# Redesigning a nanobody against a RimK-like protein

The target was the RimK-like ATPgrasp N-terminal domain-containing protein from a Candidatus Bathyarchaeota archaeon.

Target sequence: MNYKYAVCAQPLIGHIATYKAFFGKCDSNDEKVNEISKKVYETFKIPICKLHMQHVDGETYLCGLQHLTLEEISPSDISAISSHISAILGRGEFN

Starting nanobody, numbered sequentially along the chain: DVQLVESGGGLVQPGGSLRLSCAASESPISLFPMAWYRQGPGEQRELVAVIYVLGTARYADSVKGRFTISRDNAKNMVYLLMSNLRPEDTAVYYCNRGPNGPWGQGTQVTVSS

Predicted starting complex, target first:
């Protein structure tokens, strides 16, 4: 099975967008996207992933979660991941 | 590949209730939205309800307030509680894990006097 594909039922109307998420944060200014990303991290403990979200009638829903491949991770992503890991180790967030 | 088996259908009078079950096997459902579709005689398959990964649900307008979708990820199960059933709800009901999953045989719901 290919876990990379977002699987989302399209109930009536909707648009699916994909976001890279690192430790519960997306590269997005959308407050709902970042709120969902944080909740995913808190719930599933998956620090590095792609999130597929449906935006419908002003609401945002998590439709899928896939692992990122190494080819999808940019050098700037690596810097952000490294900085975040260093901060986590300094804060003891692994309790 | 995930395999989905629907059950719980039957013959019921208008105003009655049924609870449909969807047993998933071979693959977990926890990281996927799960949905119920239905297909009436001579009709296209239509979405009835979807439950998203984080537990929020959406419903077709025709069933809002009467149907409730739920999931139990630990048991790999999805449910559709149908209340106040109408003859128009008569259909074969299908569970689906997104558009890439196979469709099972479905479960027949018949609402008739």
């Amino acid at each position: 099975m290919n876990y990379k594909y977002a699987v989302c039922a399209q109930p009536l109307i909707g648009h699916i967008a994909t976001y890279k998420a690192f430790f519960g944060k997306c590269d997005s200014n959308d407050e709902k996207v970042n709120e969902i990303s944080k909740k995913v991290y808190e719930t599933f403990k998956i620090p590095i992933c792609k999130l597929h979200m449906q935006h419908v009638d002003g609401e945002t829903y998590l439709c899928g979660l896939q692992h990122l491949t190494l080819e999808e991770i940019s050098p700037s992503d690596i810097s952000a991941i490294s900085s975040h890991i260093s901060a986590i180790l300094g804060r003891g967030e692994f309790n | 590949d995930v395999q989905l088996v629907e059950s719980g259908g039957g013959l019921v009078q208008p105003g009655g209730s049924l609870r449909l079950s969807c047993a998933a096997s071979e693959s977990p459902i926890s990281l996927f939205p799960m949905a119920w579709y239905r297909q009436g005689p001579g009709e296209q398959r239509e979405l009835v309800a979807v439950i998203y990964v984080l537990g929020t649900a959406r419903y077709a307008d025709s069933v809002k307030g009467r149907f409730t979708i739920s999931r139990d990820n630990a048991k790999n199960m999805v449910y559709l509680l149908m209340s106040n059933l109408r003859p128009e709800d008569t259909a074969v009901y299908y569970c689906n894990r997104g558009p890439n999953g196979p469709w099972g045989q479905g479960t027949q719901v018949t609402v008739s006097s």

Nothing here was measured; every structure and outcome is a computed prediction.

Trial 1. With T56S+P99L, predicted affinity increased over the starting design, and the pair became the baseline. In the binder's CDR2 loop, Ser56 lay against target Tyr61, as threonine had. In CDR3, Pro99 had touched target Val7, whereas leucine found no lasting partner. The binder shifted, bringing its framework Leu47 against target Leu12. That hydrophobic contact may have helped, since the swapped residues' own contacts did not explain the gain.

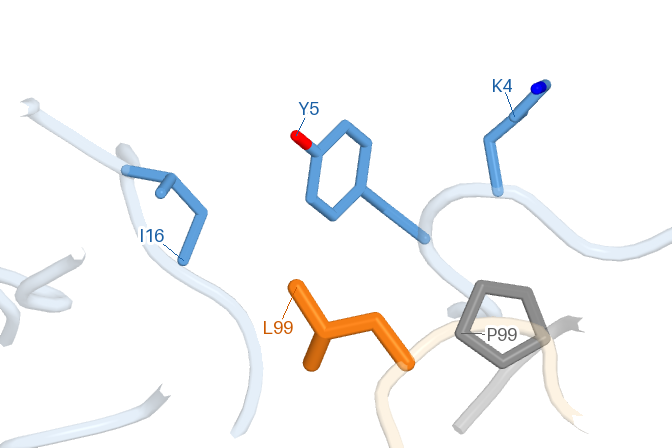
P99L near target Lys4, Tyr5 and Ile16, with the old binder overlaid on the new pose, the old side chain gray, the new one orange and the target blue. Throughout, dashed lines are the polar contacts of just the one model drawn; the discussion ignores those that don't recur across predictions.

Trial 2. L54F+R58H made predicted binding weaker and was dropped. Binder Phe54 kept leucine's contacts with target Lys39 and Leu62 and added Val40, Thr43 and Phe44 along a helix. However, binder Arg58 had formed a salt bridge with target Asp57 and hydrogen bonds to the backbone of Pro11 and Leu12, while the shorter histidine only touched target Ile13. Binder Val53 also lost its backbone hydrogen bond to target Leu62. These losses plausibly outweighed the extra packing.

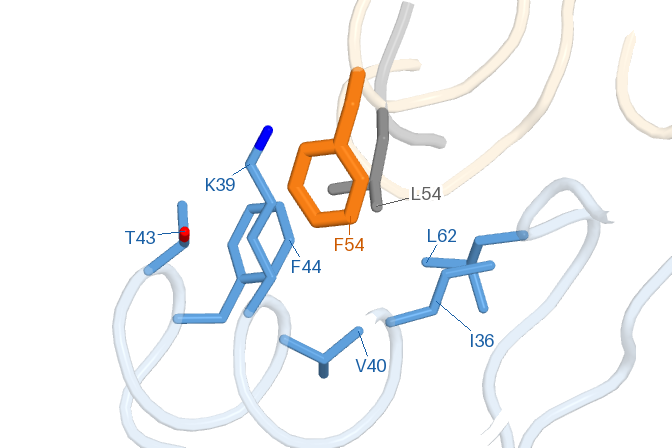
L54F beside target Lys39, Val40, Thr43, Phe44 and Leu62.

Trial 3. The predicted effect of P33F+L54Q was negative, so the baseline stayed. In CDR1, Phe33 reached target Ile13 and made a backbone hydrogen bond with target Cys63. Binder Gln54 kept target Leu62 but lost Lys39. Placing a polar amide in a largely hydrophobic patch may have cost more than the new ring offered.

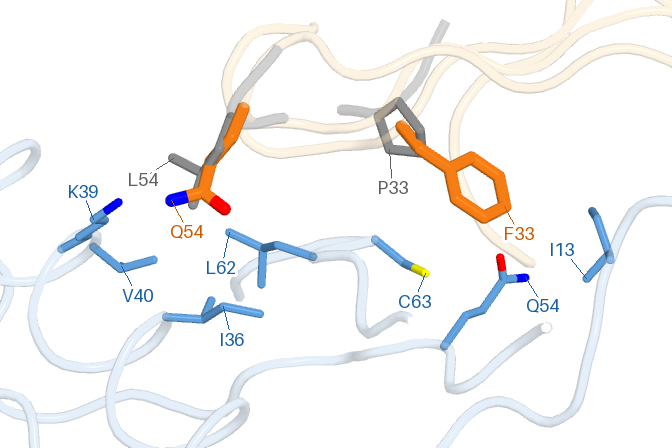
L54Q and P33F among target Ile13, Lys39, Leu62 and Cys63.

Trial 4. Y52S+N100Y sharply decreased predicted affinity and was discarded. Binder Tyr52 had hydrogen-bonded to target Gln54 and rested on Tyr61 and Cys63, while binder Asn100 had no stable contact. The variant could not be placed reliably on the target. Losing the tyrosine ring at position 52 seemed the likelier cause, as serine is too small to span those partners.

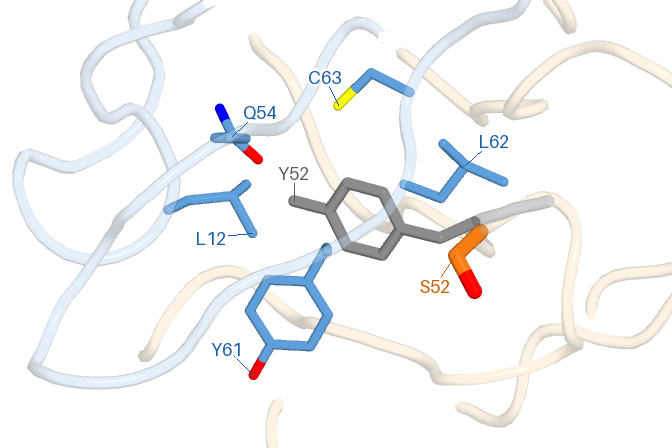
Y52S overlaid on the earlier pose, near target Gln54, Tyr61 and Cys63.

Trial 5. S56G+Y59R left predicted binding about the same, and neither swap was kept. Without a side chain, binder Gly56 only grazed target Tyr61, and binder Arg59 brushed target Leu12 as lightly as tyrosine had. A shift brought binder Tyr52 onto target Leu62 and binder Leu54 onto target Phe44, perhaps offsetting the lost serine.

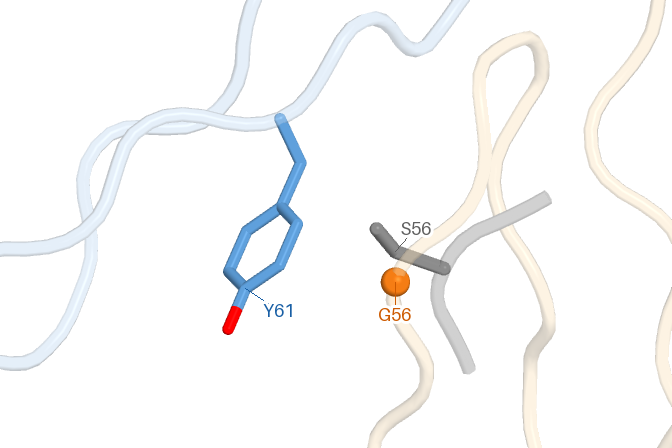
S56G next to target Tyr61.

Trial 6. Predicted binding was stronger with P33A+N100K, which became the baseline. Proline has no backbone NH to donate, but alanine does, and binder Ala33 formed a backbone hydrogen bond with target Cys63. Binder Leu31 gained another with target Leu65, although binder Leu54 and Ser56 slipped off target Leu62 and Tyr61, respectively. Binder position 100 still had no regular partner, so CDR1 pairing with the target strand was the likeliest explanation, though the swaps were not separated.

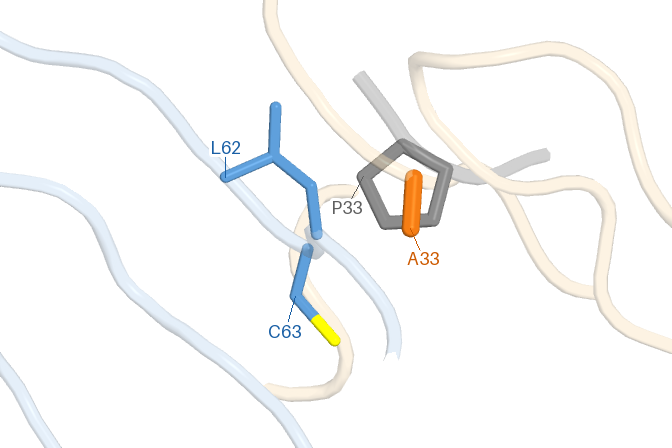
P33A beside target Leu62 and Cys63.

Trial 7. S30F+L54F had a roughly neutral predicted effect, leaving the baseline in place. Binder Phe30 reached target Phe44, where serine had made no lasting contact, and binder Phe54 again spread across the target helix. In exchange, binder Tyr52 and Val53 left target Cys63, and Val53 lost its backbone bond to target Leu62. Gains on the helix may have been cancelled by losses on the strand.

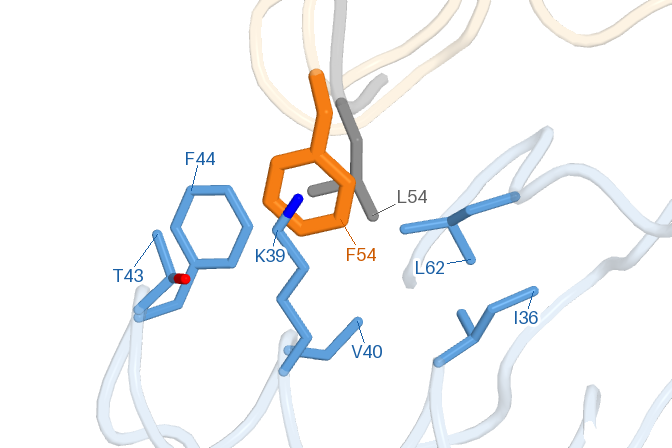
L54F with target Ile36, Lys39, Val40, Thr43, Phe44 and Leu62.

Trial 8. Predicted affinity hardly moved with F32Y+L54F, and the pair was set aside. Binder Tyr32 kept target Gln66 but gave up Gly64. Binder Phe54 made the same broad contacts as before, while binder Val53 lost touch with target Cys63. Covering more of the helix was again not enough.

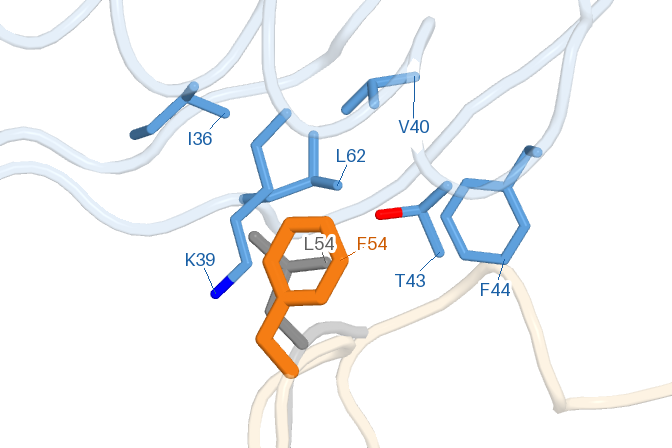
L54F near target Lys39, Val40, Thr43, Phe44 and Leu62.

Trial 9. L31I+L99P left predicted binding essentially unchanged and was not adopted. Binder Ile31 reproduced leucine's packing against target Phe44 and Leu65 and its backbone bond, as might be expected of a similarly sized hydrophobic residue. Binder position 99 traded target Ile16 for Cys8 as the pose moved, with no evident net benefit.

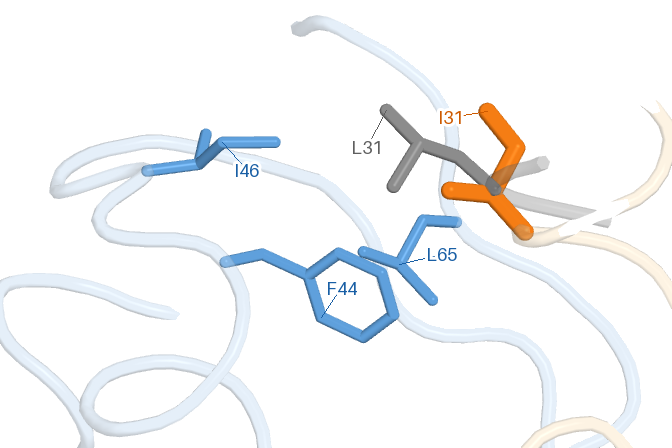
L31I beside target Phe44, Ile46 and Leu65.

Trial 10. Y52K+V53W had a strongly negative predicted effect and was rejected. Binder Tyr52 had held target Gln54, Tyr61 and Cys63, while binder Val53 sat against target Phe44, Leu62 and Cys63. No dependable pose emerged for the variant. Flexible, charged lysine may have been a poor substitute for the ring, and tryptophan may have crowded a site suited to valine.

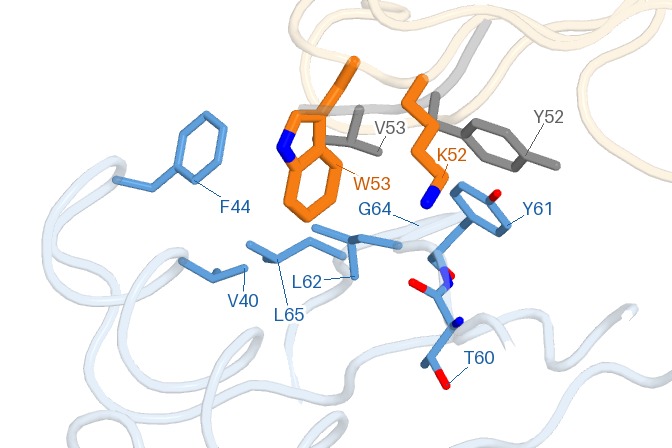
V53W and Y52K overlaid on the earlier pose, among target Phe44, Tyr61, Leu62 and Leu65.

Trial 11. F32Y+A33Y increased predicted affinity and set a new baseline. Binder Tyr33 kept the backbone bond to target Cys63 and reached Ile13, which alanine had not. As the pose shifted, binder Val50 and Tyr52 also closed around that isoleucine, while binder Tyr32 only skimmed the target. Burying target Ile13 probably contributed. Phenylalanine had reached it too in trial 3, where L54Q may have masked a benefit.

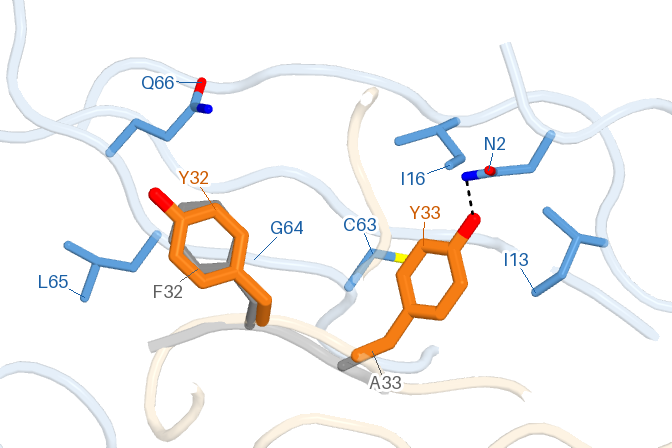
A33Y and F32Y near target Ile13, Cys63, Gly64 and Gln66.

Trial 12. With Y52R+L54N, predicted binding was far weaker, and the baseline stood. Binder Tyr52 had by now been touching target Ile13, Tyr61, Leu62 and Cys63, with binder Leu54 on target Leu62. The variant's placement was too uncertain to assign contacts, but charged and polar side chains presumably suited this oily surface poorly.

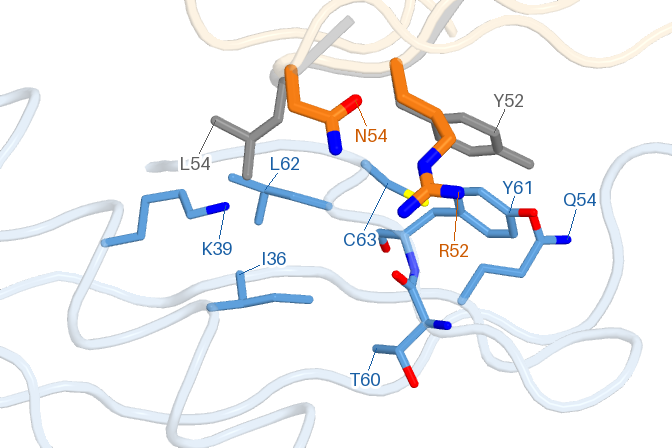
Y52R and L54N overlaid on the earlier pose, near target Lys39, Gln54, Tyr61 and Leu62.

Trial 13. Predicted affinity decreased with Y33Q+L99V, so neither swap was retained. Binder Gln33 preserved the backbone bond to target Cys63 but lost Ile13, as did binder Val50 and Tyr52. The shorter binder Val99 also lost leucine's contacts with target His52 and Gly64. This fitted a role for a ring at position 33, though either swap could have been responsible.

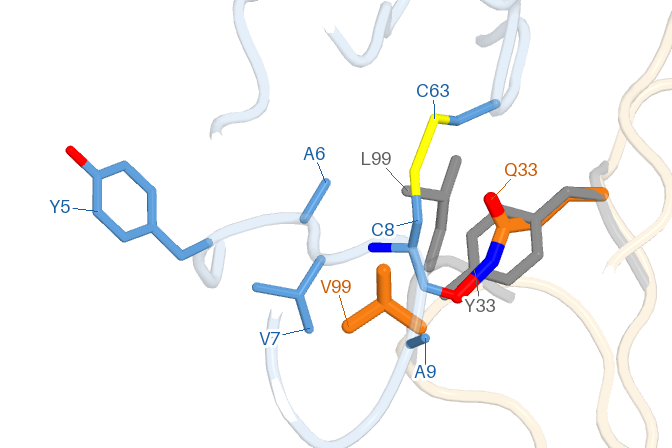
L99V and Y33Q near target Val7, Cys8 and Cys63, with the old binder overlaid on the new pose.

Trial 14. L31R+R58Y made predicted binding much weaker and was dropped. No reliable arrangement of the complex was found, leaving only the old contacts as clues. Binder Leu31 had lain against target Phe44 and Leu65, an unwelcoming place for a charge. Binder Arg58 had hydrogen-bonded to the backbone of target Leu12 while lying across Val56 and Tyr61, a combination that a rigid tyrosine might not reproduce.

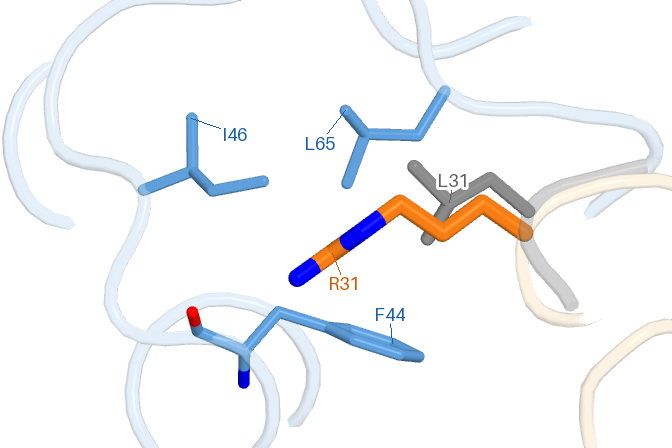
L31R overlaid on the earlier pose, beside target Phe44, Ile46 and Leu65.

Trial 15. The predicted effect of L31W+L54F was positive, and both swaps entered the baseline. Binder Trp31 kept leucine's contacts and backbone bond and extended to target Ile46, Gln66 and His67. Binder Phe54 added target Lys39, Val40, Thr43 and Phe44 to leucine's Leu62 contact, so both rings now touched target Phe44. L54F had brought no gain in earlier pairings, which suggested that the tryptophan, or the two rings together, made the difference.

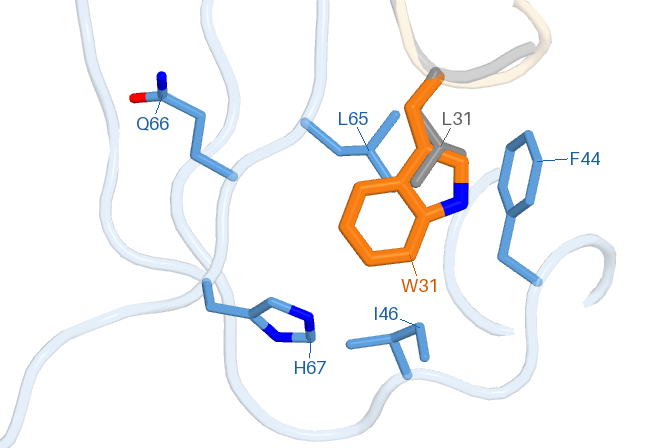
L31W among target Phe44, Ile46, Leu65, Gln66 and His67.

Trial 16. F54V+R58K caused a large decrease in predicted affinity and was not kept. Small binder Val54 only brushed target Lys39 and Leu62, giving up the ring's other contacts. Binder Lys58 kept arginine's charge and its contact with target Tyr61, but lost target Val56 and the hydrogen bond to Leu12. Lost packing and lost hydrogen bonding could both have mattered.

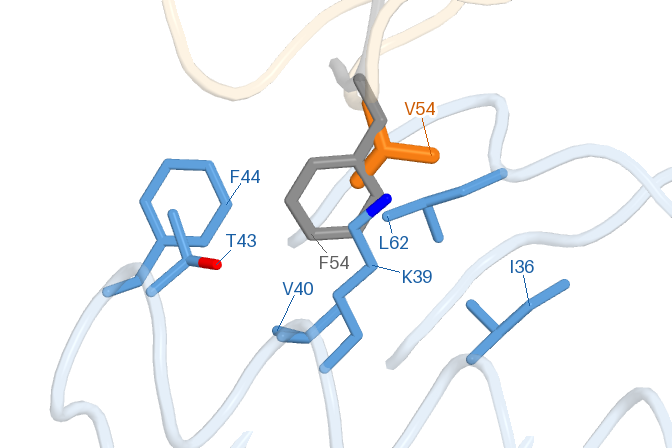
F54V beside target Lys39, Val40, Thr43, Phe44 and Leu62.

The best design came from trial 15 and carried L31W+F32Y+P33Y+L54F+T56S+P99L+N100K. Its predicted binding was far stronger than the starting design's, and its interface was modelled with confidence.

Final sequence: DVQLVESGGGLVQPGGSLRLSCAASESPISWYYMAWYRQGPGEQRELVAVIYVFGSARYADSVKGRFTISRDNAKNMVYLLMSNLRPEDTAVYYCNRGLKGPWGQGTQVTVSS

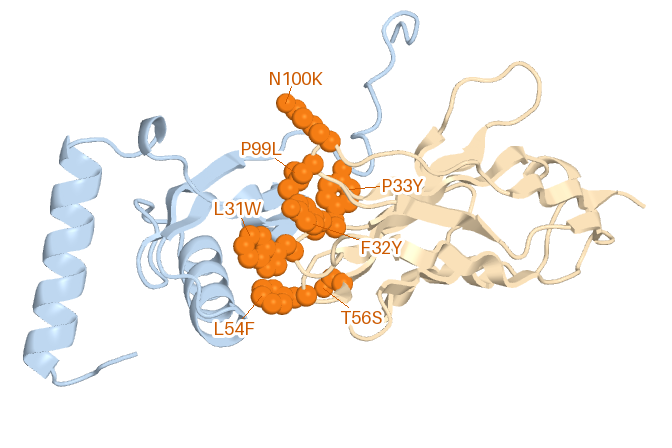
The whole final complex, with the target pale blue, the binder pale orange and the side chains that differ from the start as orange spheres.

The predictions favor a binder that pairs its backbone with the target strand and covers the hydrophobic surfaces around it. Binder positions 31, 33 and 53 made backbone hydrogen bonds to target Leu65, Cys63 and Leu62, respectively. The favored side chains were a large hydrophobic ring at 31 beside target Phe44, tyrosine at 33 against target Ile13, and compact valine at 53. Phenylalanine at 54 covered the target helix, but was part of a gain only alongside Trp31.

The predictions also favor keeping binder Tyr52, which combined ring packing with a hydrogen bond to target Gln54, and binder Arg58, which reached the backbone of target Leu12. Every trial that replaced either fared worse, even with lysine at 58. They argue against proline at 33, a charge at 31, great bulk at 53, and small or polar residues at 54. Because the swaps came in pairs, each of these single-position preferences remains an inference.